A tryptophan on one helix of PhoB, the bacterial phosphate regulon regulator, marked this site, which also took in a second stretch of helix and loop far along the chain. The binder was a nanobody, and both chains are numbered sequentially.

Target: MRYNSEILRTNEFISVRKIKLLIIEDEIAIRDMVRFSLPDEFELLDAEDTAKAIKQLAAQIPDLILLDWMLPGKSGIEFIEWIKQKEIWQDIPIVLLTAKAEEENKVRGLMSGADDYITKPFSPDELIARIRAILRRGPLISSNQEIKIGDIKINTAKHLVTVKDEHIALSPTEYKMLHFFMKHPNKTYSRDQLITYIWGGNIYIDDRTVDVQVRRLRDKLKKYDHHHLIKTIRGAGYQLSTDDTKNA

Starting nanobody: QVQLVESGGGLVQAGGSLRLSCAASGRSLGFYNVGWFRQAPGKEREIVGAIDITGDNTYYADSVRGRVTISRDYAQNTVYLQMNSLKPEDTAVYYCAASNGLFGYRLRLEEAYDYWGQGTQVTVSS

All structures and outcomes were computed, and none was confirmed by experiment. Initially, the binder's CDR1 and CDR2 loops covered the target's Ile54, Lys55 and Trp82, while CDR3 reached from Asp192 to Asp206. Each round was compared with the parent, the best design so far.

In round 1, Ser28→Thr/Phe31→Leu/Thr54→Ser/Asp56→Glu was expected to hurt badly. The binder's Phe31 had filled a patch formed by the target's Ile54, Glu78, Phe79 and Trp82. Leucine offers less surface there, but with several mutations and no reliable pose, the cause stayed open.

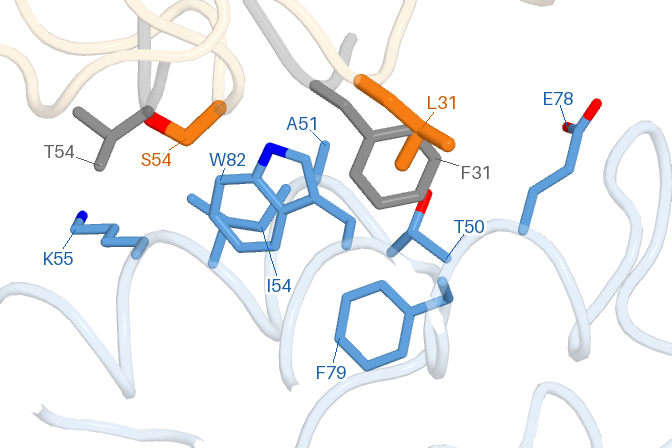
Phe31→Leu and Thr54→Ser near target Ile54, Lys55 and Trp82, with old side chains gray, new ones orange and target residues blue. These views use one predicted model apiece and draw its polar contacts as dashes; the description keeps to bonds found in a majority of the models.

Round 2 tried Asp52→Ser in CDR2, and the modelled interface deteriorated sharply, leaving no credible pose. The aspartate had only grazed the target's Gly200, Gly201 and Ile203, so its contacts did not explain the loss.

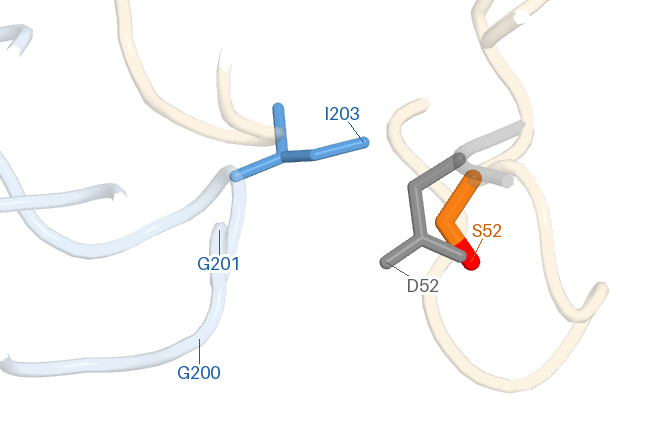
Asp52→Ser laid onto the parent's pose, beside target Gly200, Gly201 and Ile203.

Gly30→Asn/Phe31→Leu/Gly104→Ser, in round 3, was expected to be a much weaker binder and could not be placed confidently. It removed the ring beside the target's Trp82 and altered Gly104, whose backbone had hydrogen-bonded to that of the target's Gly201.

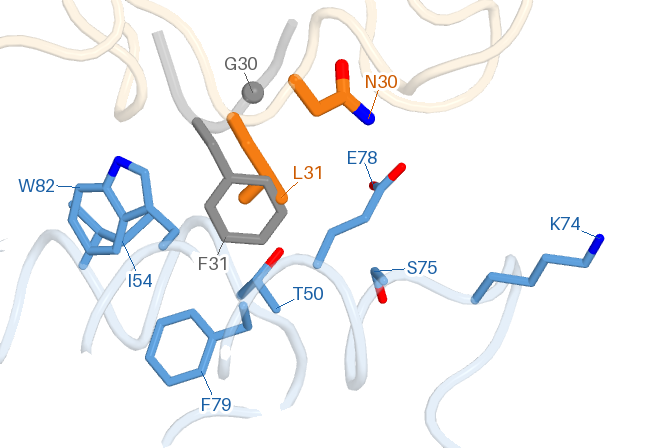
Phe31→Leu and Gly30→Asn near target Thr50, Ile54 and Trp82.

Round 4 made Asp56→Tyr, which was predicted to hurt greatly. The aspartate had formed a salt bridge with the target's Lys55. No dependable pose emerged, plausibly because a bulky neutral ring could not replace that charge pair.

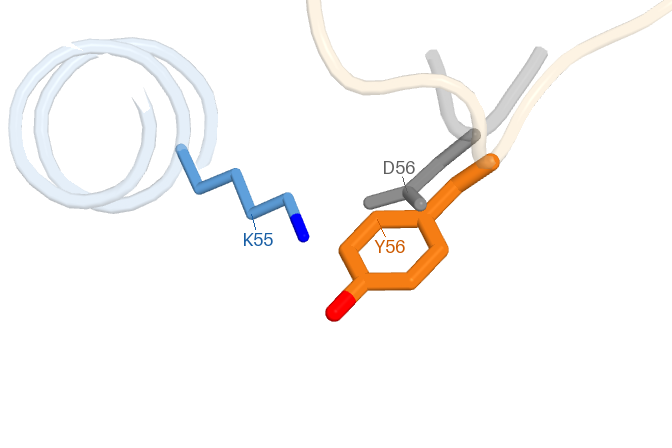
Asp56→Tyr beside target Lys55.

With Phe103→Asp/Arg106→Glu/Arg108→Trp in round 5, the modelled interface deteriorated severely and the pose became uncertain. Phe103 had rested on the target's Thr196, and Arg106 had paired with its Asp192. Two new acids near that aspartate may have been repelled.

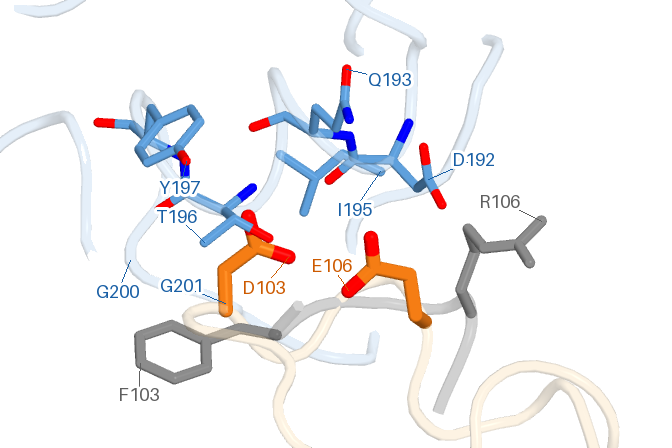
Phe103→Asp and Arg106→Glu laid onto the parent's pose, near target Asp192 and Thr196.

Round 6, Phe31→Leu/Phe103→Leu/Gly104→Leu/Tyr105→Asp, was expected to bind far more weakly. It stripped aromatic rings from both halves of the interface, including Tyr105, which had lain against the target's Ile205 and Asp206. No convincing pose remained.

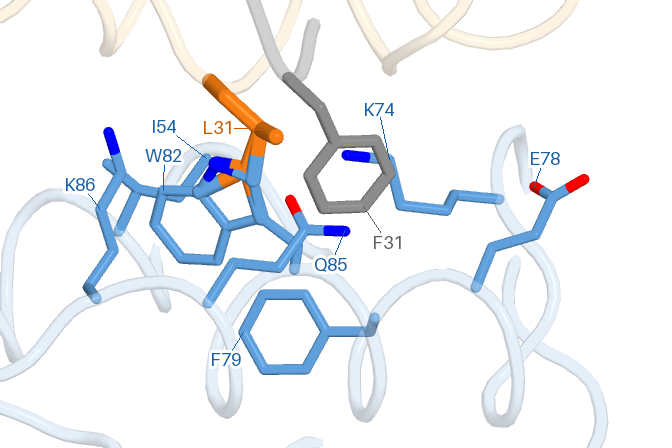
Phe31→Leu among target Ile54, Phe79 and Trp82.

In round 7, Gly30→Ile/Phe103→Tyr/Arg106→Lys was expected to help, and it became the parent. Where glycine had only brushed the target's Ile54, isoleucine packed against Thr50, Ala51 and Ile54. Lys106 kept the salt bridge to the target's Asp192, though Tyr103 gave up the Thr196 contacts and just grazed Asp192. The binder's Phe31 gained a backbone hydrogen bond to Trp82, and its Leu102 reached Trp89. Added nonpolar packing was a plausible reason, but no mutation was isolated.

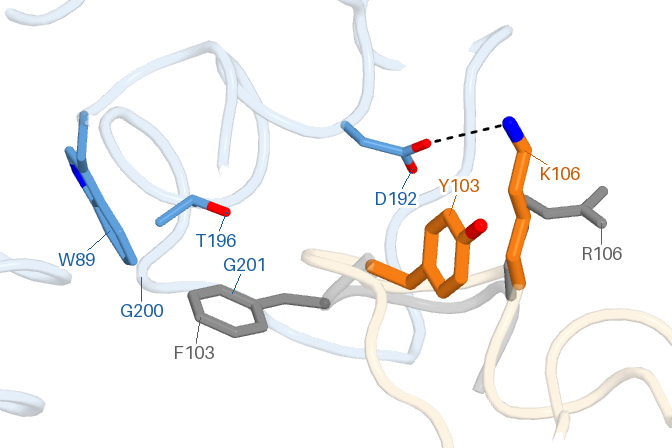
Phe103→Tyr and Arg106→Lys near target Trp89, Asp192 and Thr196.

Round 8 introduced Arg27→Glu/Gly101→Asp/Leu107→Gly, and the modelled interface deteriorated heavily, with no trustworthy pose. Arg27 and Gly101 had scarcely met the target's Glu78 and Lys86, respectively. Leu107 had packed against its Ile203, which glycine has no side chain to do.

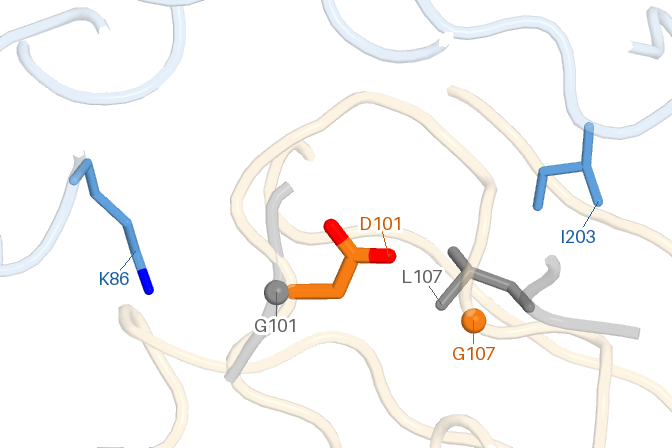
Leu107→Gly and Gly101→Asp laid onto the parent's pose, near target Ile203 and Lys86.

Phe31→Tyr/Asn33→Ser/Asn57→Ser/Gly104→Pro, in round 9, was expected to be a stronger binder and was carried forward. Tyr31 kept the phenylalanine's contacts, and position 33 still had no steady partner. The pose shifted around the target's Tyr204: Ser57 left Gly200, Gly201 and Ile203 to pack against it, and Pro104 settled on both Ile203 and Tyr204. The binder's Asp52 and Thr54 now hydrogen-bonded to Tyr204, while its Tyr59 and Tyr60 let go. Proline may have stiffened CDR3 and added nonpolar surface, though credit belonged to the whole set.

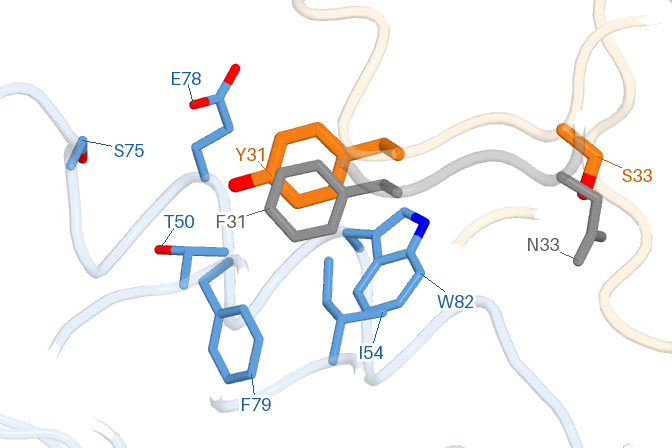
Phe31→Tyr and Asn33→Ser, with target Ile54, Phe79 and Trp82.

Round 10 brought Tyr31→Met/Ile53→Val/Tyr103→Glu, expected to hurt considerably. Tyr31 and Ile53 had both leaned on the target's Ile54 and Trp82, and Tyr103 now lay on its Asp192 and Ile203. Thinner packing or an acid facing an acid could explain why no firm pose was found.

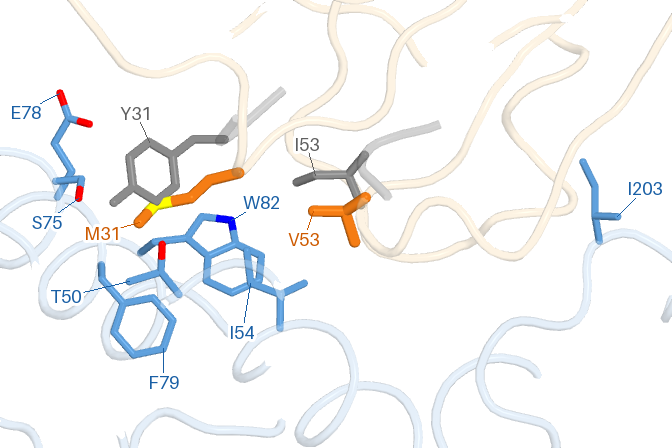
Tyr31→Met and Ile53→Val near target Ile54, Phe79 and Trp82.

In round 11, Gly101→Glu improved the modelled interface and gave the next parent. Neither residue touched the target steadily, but the binder's Tyr103 gained packing against the target's Ile195. The effect was presumably indirect, perhaps through the shape of CDR3.

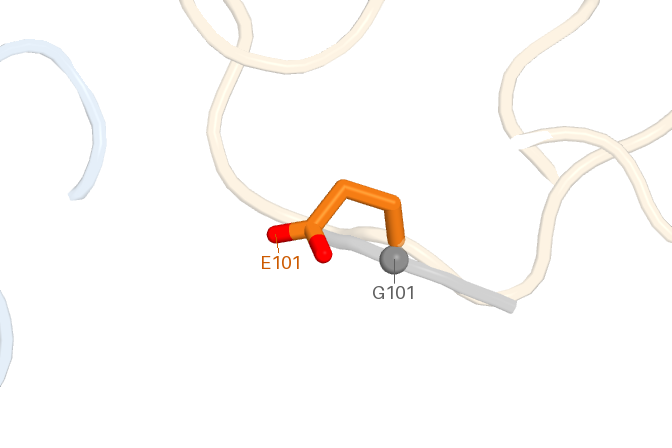
Gly101→Glu, with no target residue close enough to draw.

Round 12, Ile30→Val/Asp52→Tyr/Asn100→Glu, was expected to be a far weaker binder. In a shifted pose, Val30 touched the target's Ala51 instead of Thr50 and Ile54, and Tyr52 left Tyr204 for Gly201 and Ile203. Glu100 preserved the backbone hydrogen bond to the target's Lys86. The binder's Thr54 and Ser57 also lost Tyr204, and Tyr31 lost its bond to Trp82.

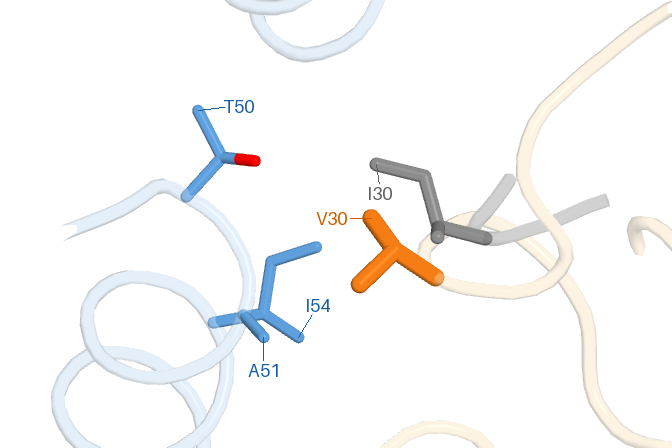
Ile30→Val beside target Thr50, Ala51 and Ile54.

Asp52→Pro, in round 13, was predicted to hurt substantially. The aspartate had packed against the target's Tyr204 and hydrogen-bonded to it, whereas proline made no lasting contact. Since serine had fared poorly before that bond existed, Asp52 may also have supported the binder's own loop structure.

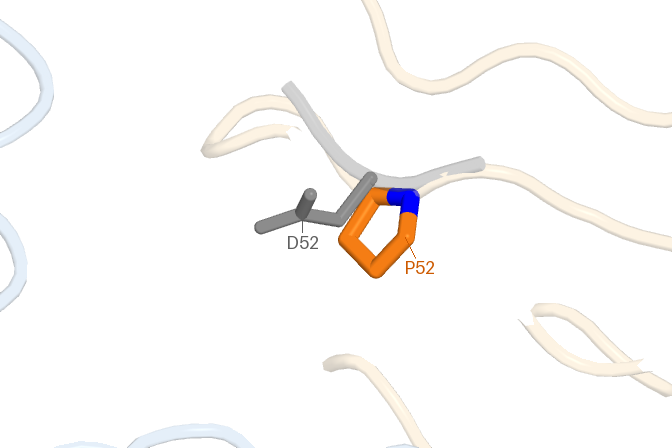
Asp52→Pro, with the parent laid onto the new pose and no target residue near enough to draw.

For round 14, Ile30→Trp/Asp52→Gly/Thr54→Glu/Tyr105→Arg, the modelled interface deteriorated drastically, without a believable pose. Both CDR2 hydrogen-bond partners of the target's Tyr204 were replaced. So was Tyr105, which had hydrogen-bonded to the target's Asp192 and packed against Asp206 and Asp207. Arginine's complementary charge did not rescue the set.

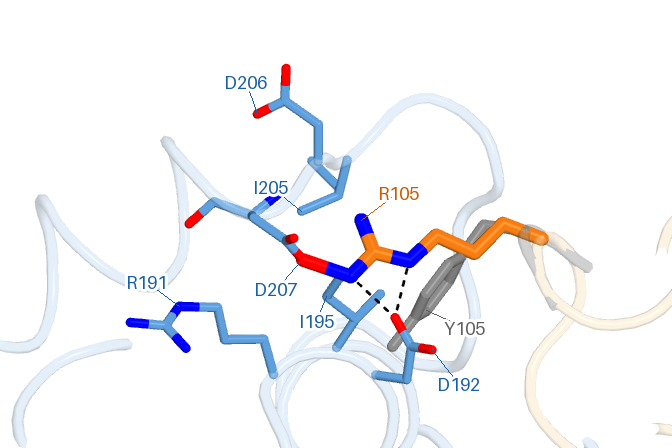
Tyr105→Arg near target Asp192, Asp206 and Asp207.

Round 15 combined Asp52→Asn/Thr54→Ser/Tyr103→Trp, expected to weaken binding greatly. Although the mutations were conservative, no secure pose resulted. Serine lacks a methyl group that may have helped Thr54 pack against the target's Ile54 and Lys55, and tryptophan may have fitted poorly against its Ile195 and Ile203.

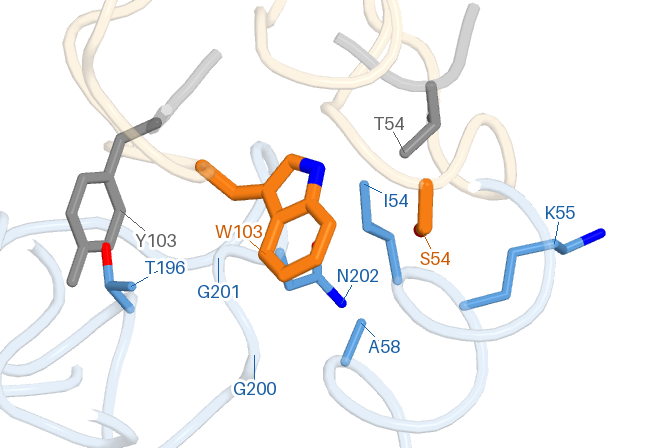
Tyr103→Trp and Thr54→Ser, with target Ile54, Lys55 and Thr196.

In round 16, Ser28→Thr/Tyr31→Glu/Thr54→Asp was expected to hurt severely, and the binder's placement was unresolved. Ser28 had no steady contact to lose. Glutamate at 31, however, would put a charge into a largely nonpolar patch beside the target's Glu78, probably a costly exchange.

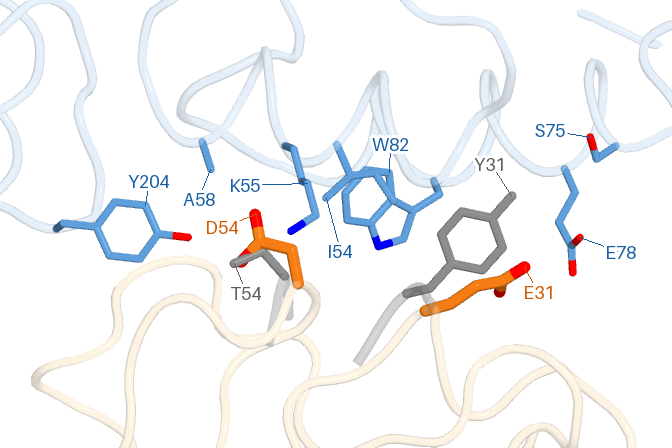
Tyr31→Glu and Thr54→Asp laid onto the parent's pose, near target Glu78, Trp82 and Tyr204.

With Tyr31→Phe/Asp52→Asn/Pro104→Gly/Ala112→Gly in round 17, the modelled interface deteriorated markedly. Phe31 kept the ring's packing but lost the backbone bond to the target's Trp82, and position 112 stayed out of contact. As the pose shifted, Asn52 traded the target's Tyr204 for Ile203, and Gly104 only skimmed that loop. The binder's Thr54 and Ser57 lost Tyr204, and its Asp56 lost the Lys55 salt bridge. New contacts from binder residues 57 to 59 evidently did not compensate.

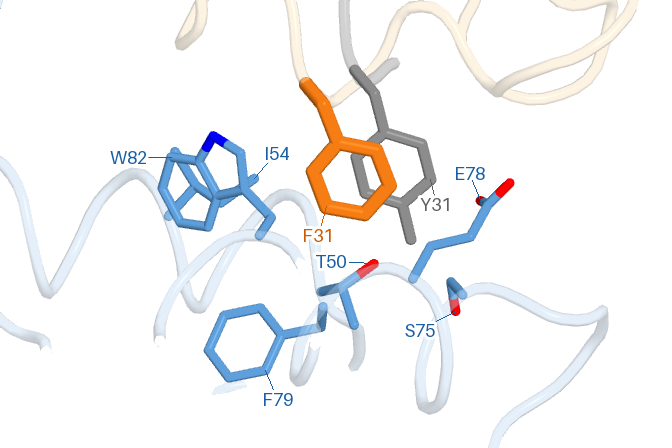
Tyr31→Phe among target Ile54, Phe79 and Trp82.

The best design came from round 11 and carried Gly30→Ile/Phe31→Tyr/Asn33→Ser/Asn57→Ser/Gly101→Glu/Phe103→Tyr/Gly104→Pro/Arg106→Lys. It had a confidently modelled interface and was expected to be a much stronger binder than the starting nanobody.

Final nanobody: QVQLVESGGGLVQAGGSLRLSCAASGRSLIYYSVGWFRQAPGKEREIVGAIDITGDSTYYADSVRGRVTISRDYAQNTVYLQMNSLKPEDTAVYYCAASNELYPYKLRLEEAYDYWGQGTQVTVSS

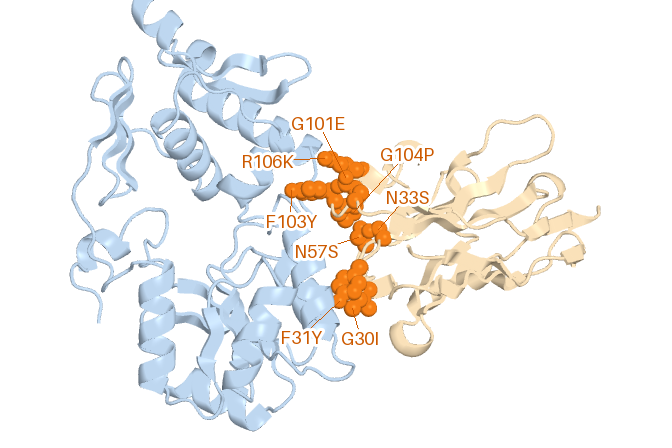
The final complex, with the target pale blue, the binder pale orange and side chains that differ from the start as orange spheres.

On the target's Ile54 and Trp82 patch, the predictions favored an aromatic ring at binder position 31, flanked by isoleucines at 30 and 53. Around the target's Ile203 and Tyr204, they favored hydrogen bonds from Asp52 and Thr54, with compact Ser57 and Pro104 packed alongside. Charges were best paired, with binder Asp56 against Lys55 and a basic residue at 106 against Asp192, the latter flanked by tyrosines at 103 and 105. Glu101 was favored without a steady contact.

The clearest things to avoid were replacing Asp52 and putting tyrosine at 56. Nonaromatic residues at 31 and acids at 103 or 106 were also disfavored, though they were only seen alongside other mutations.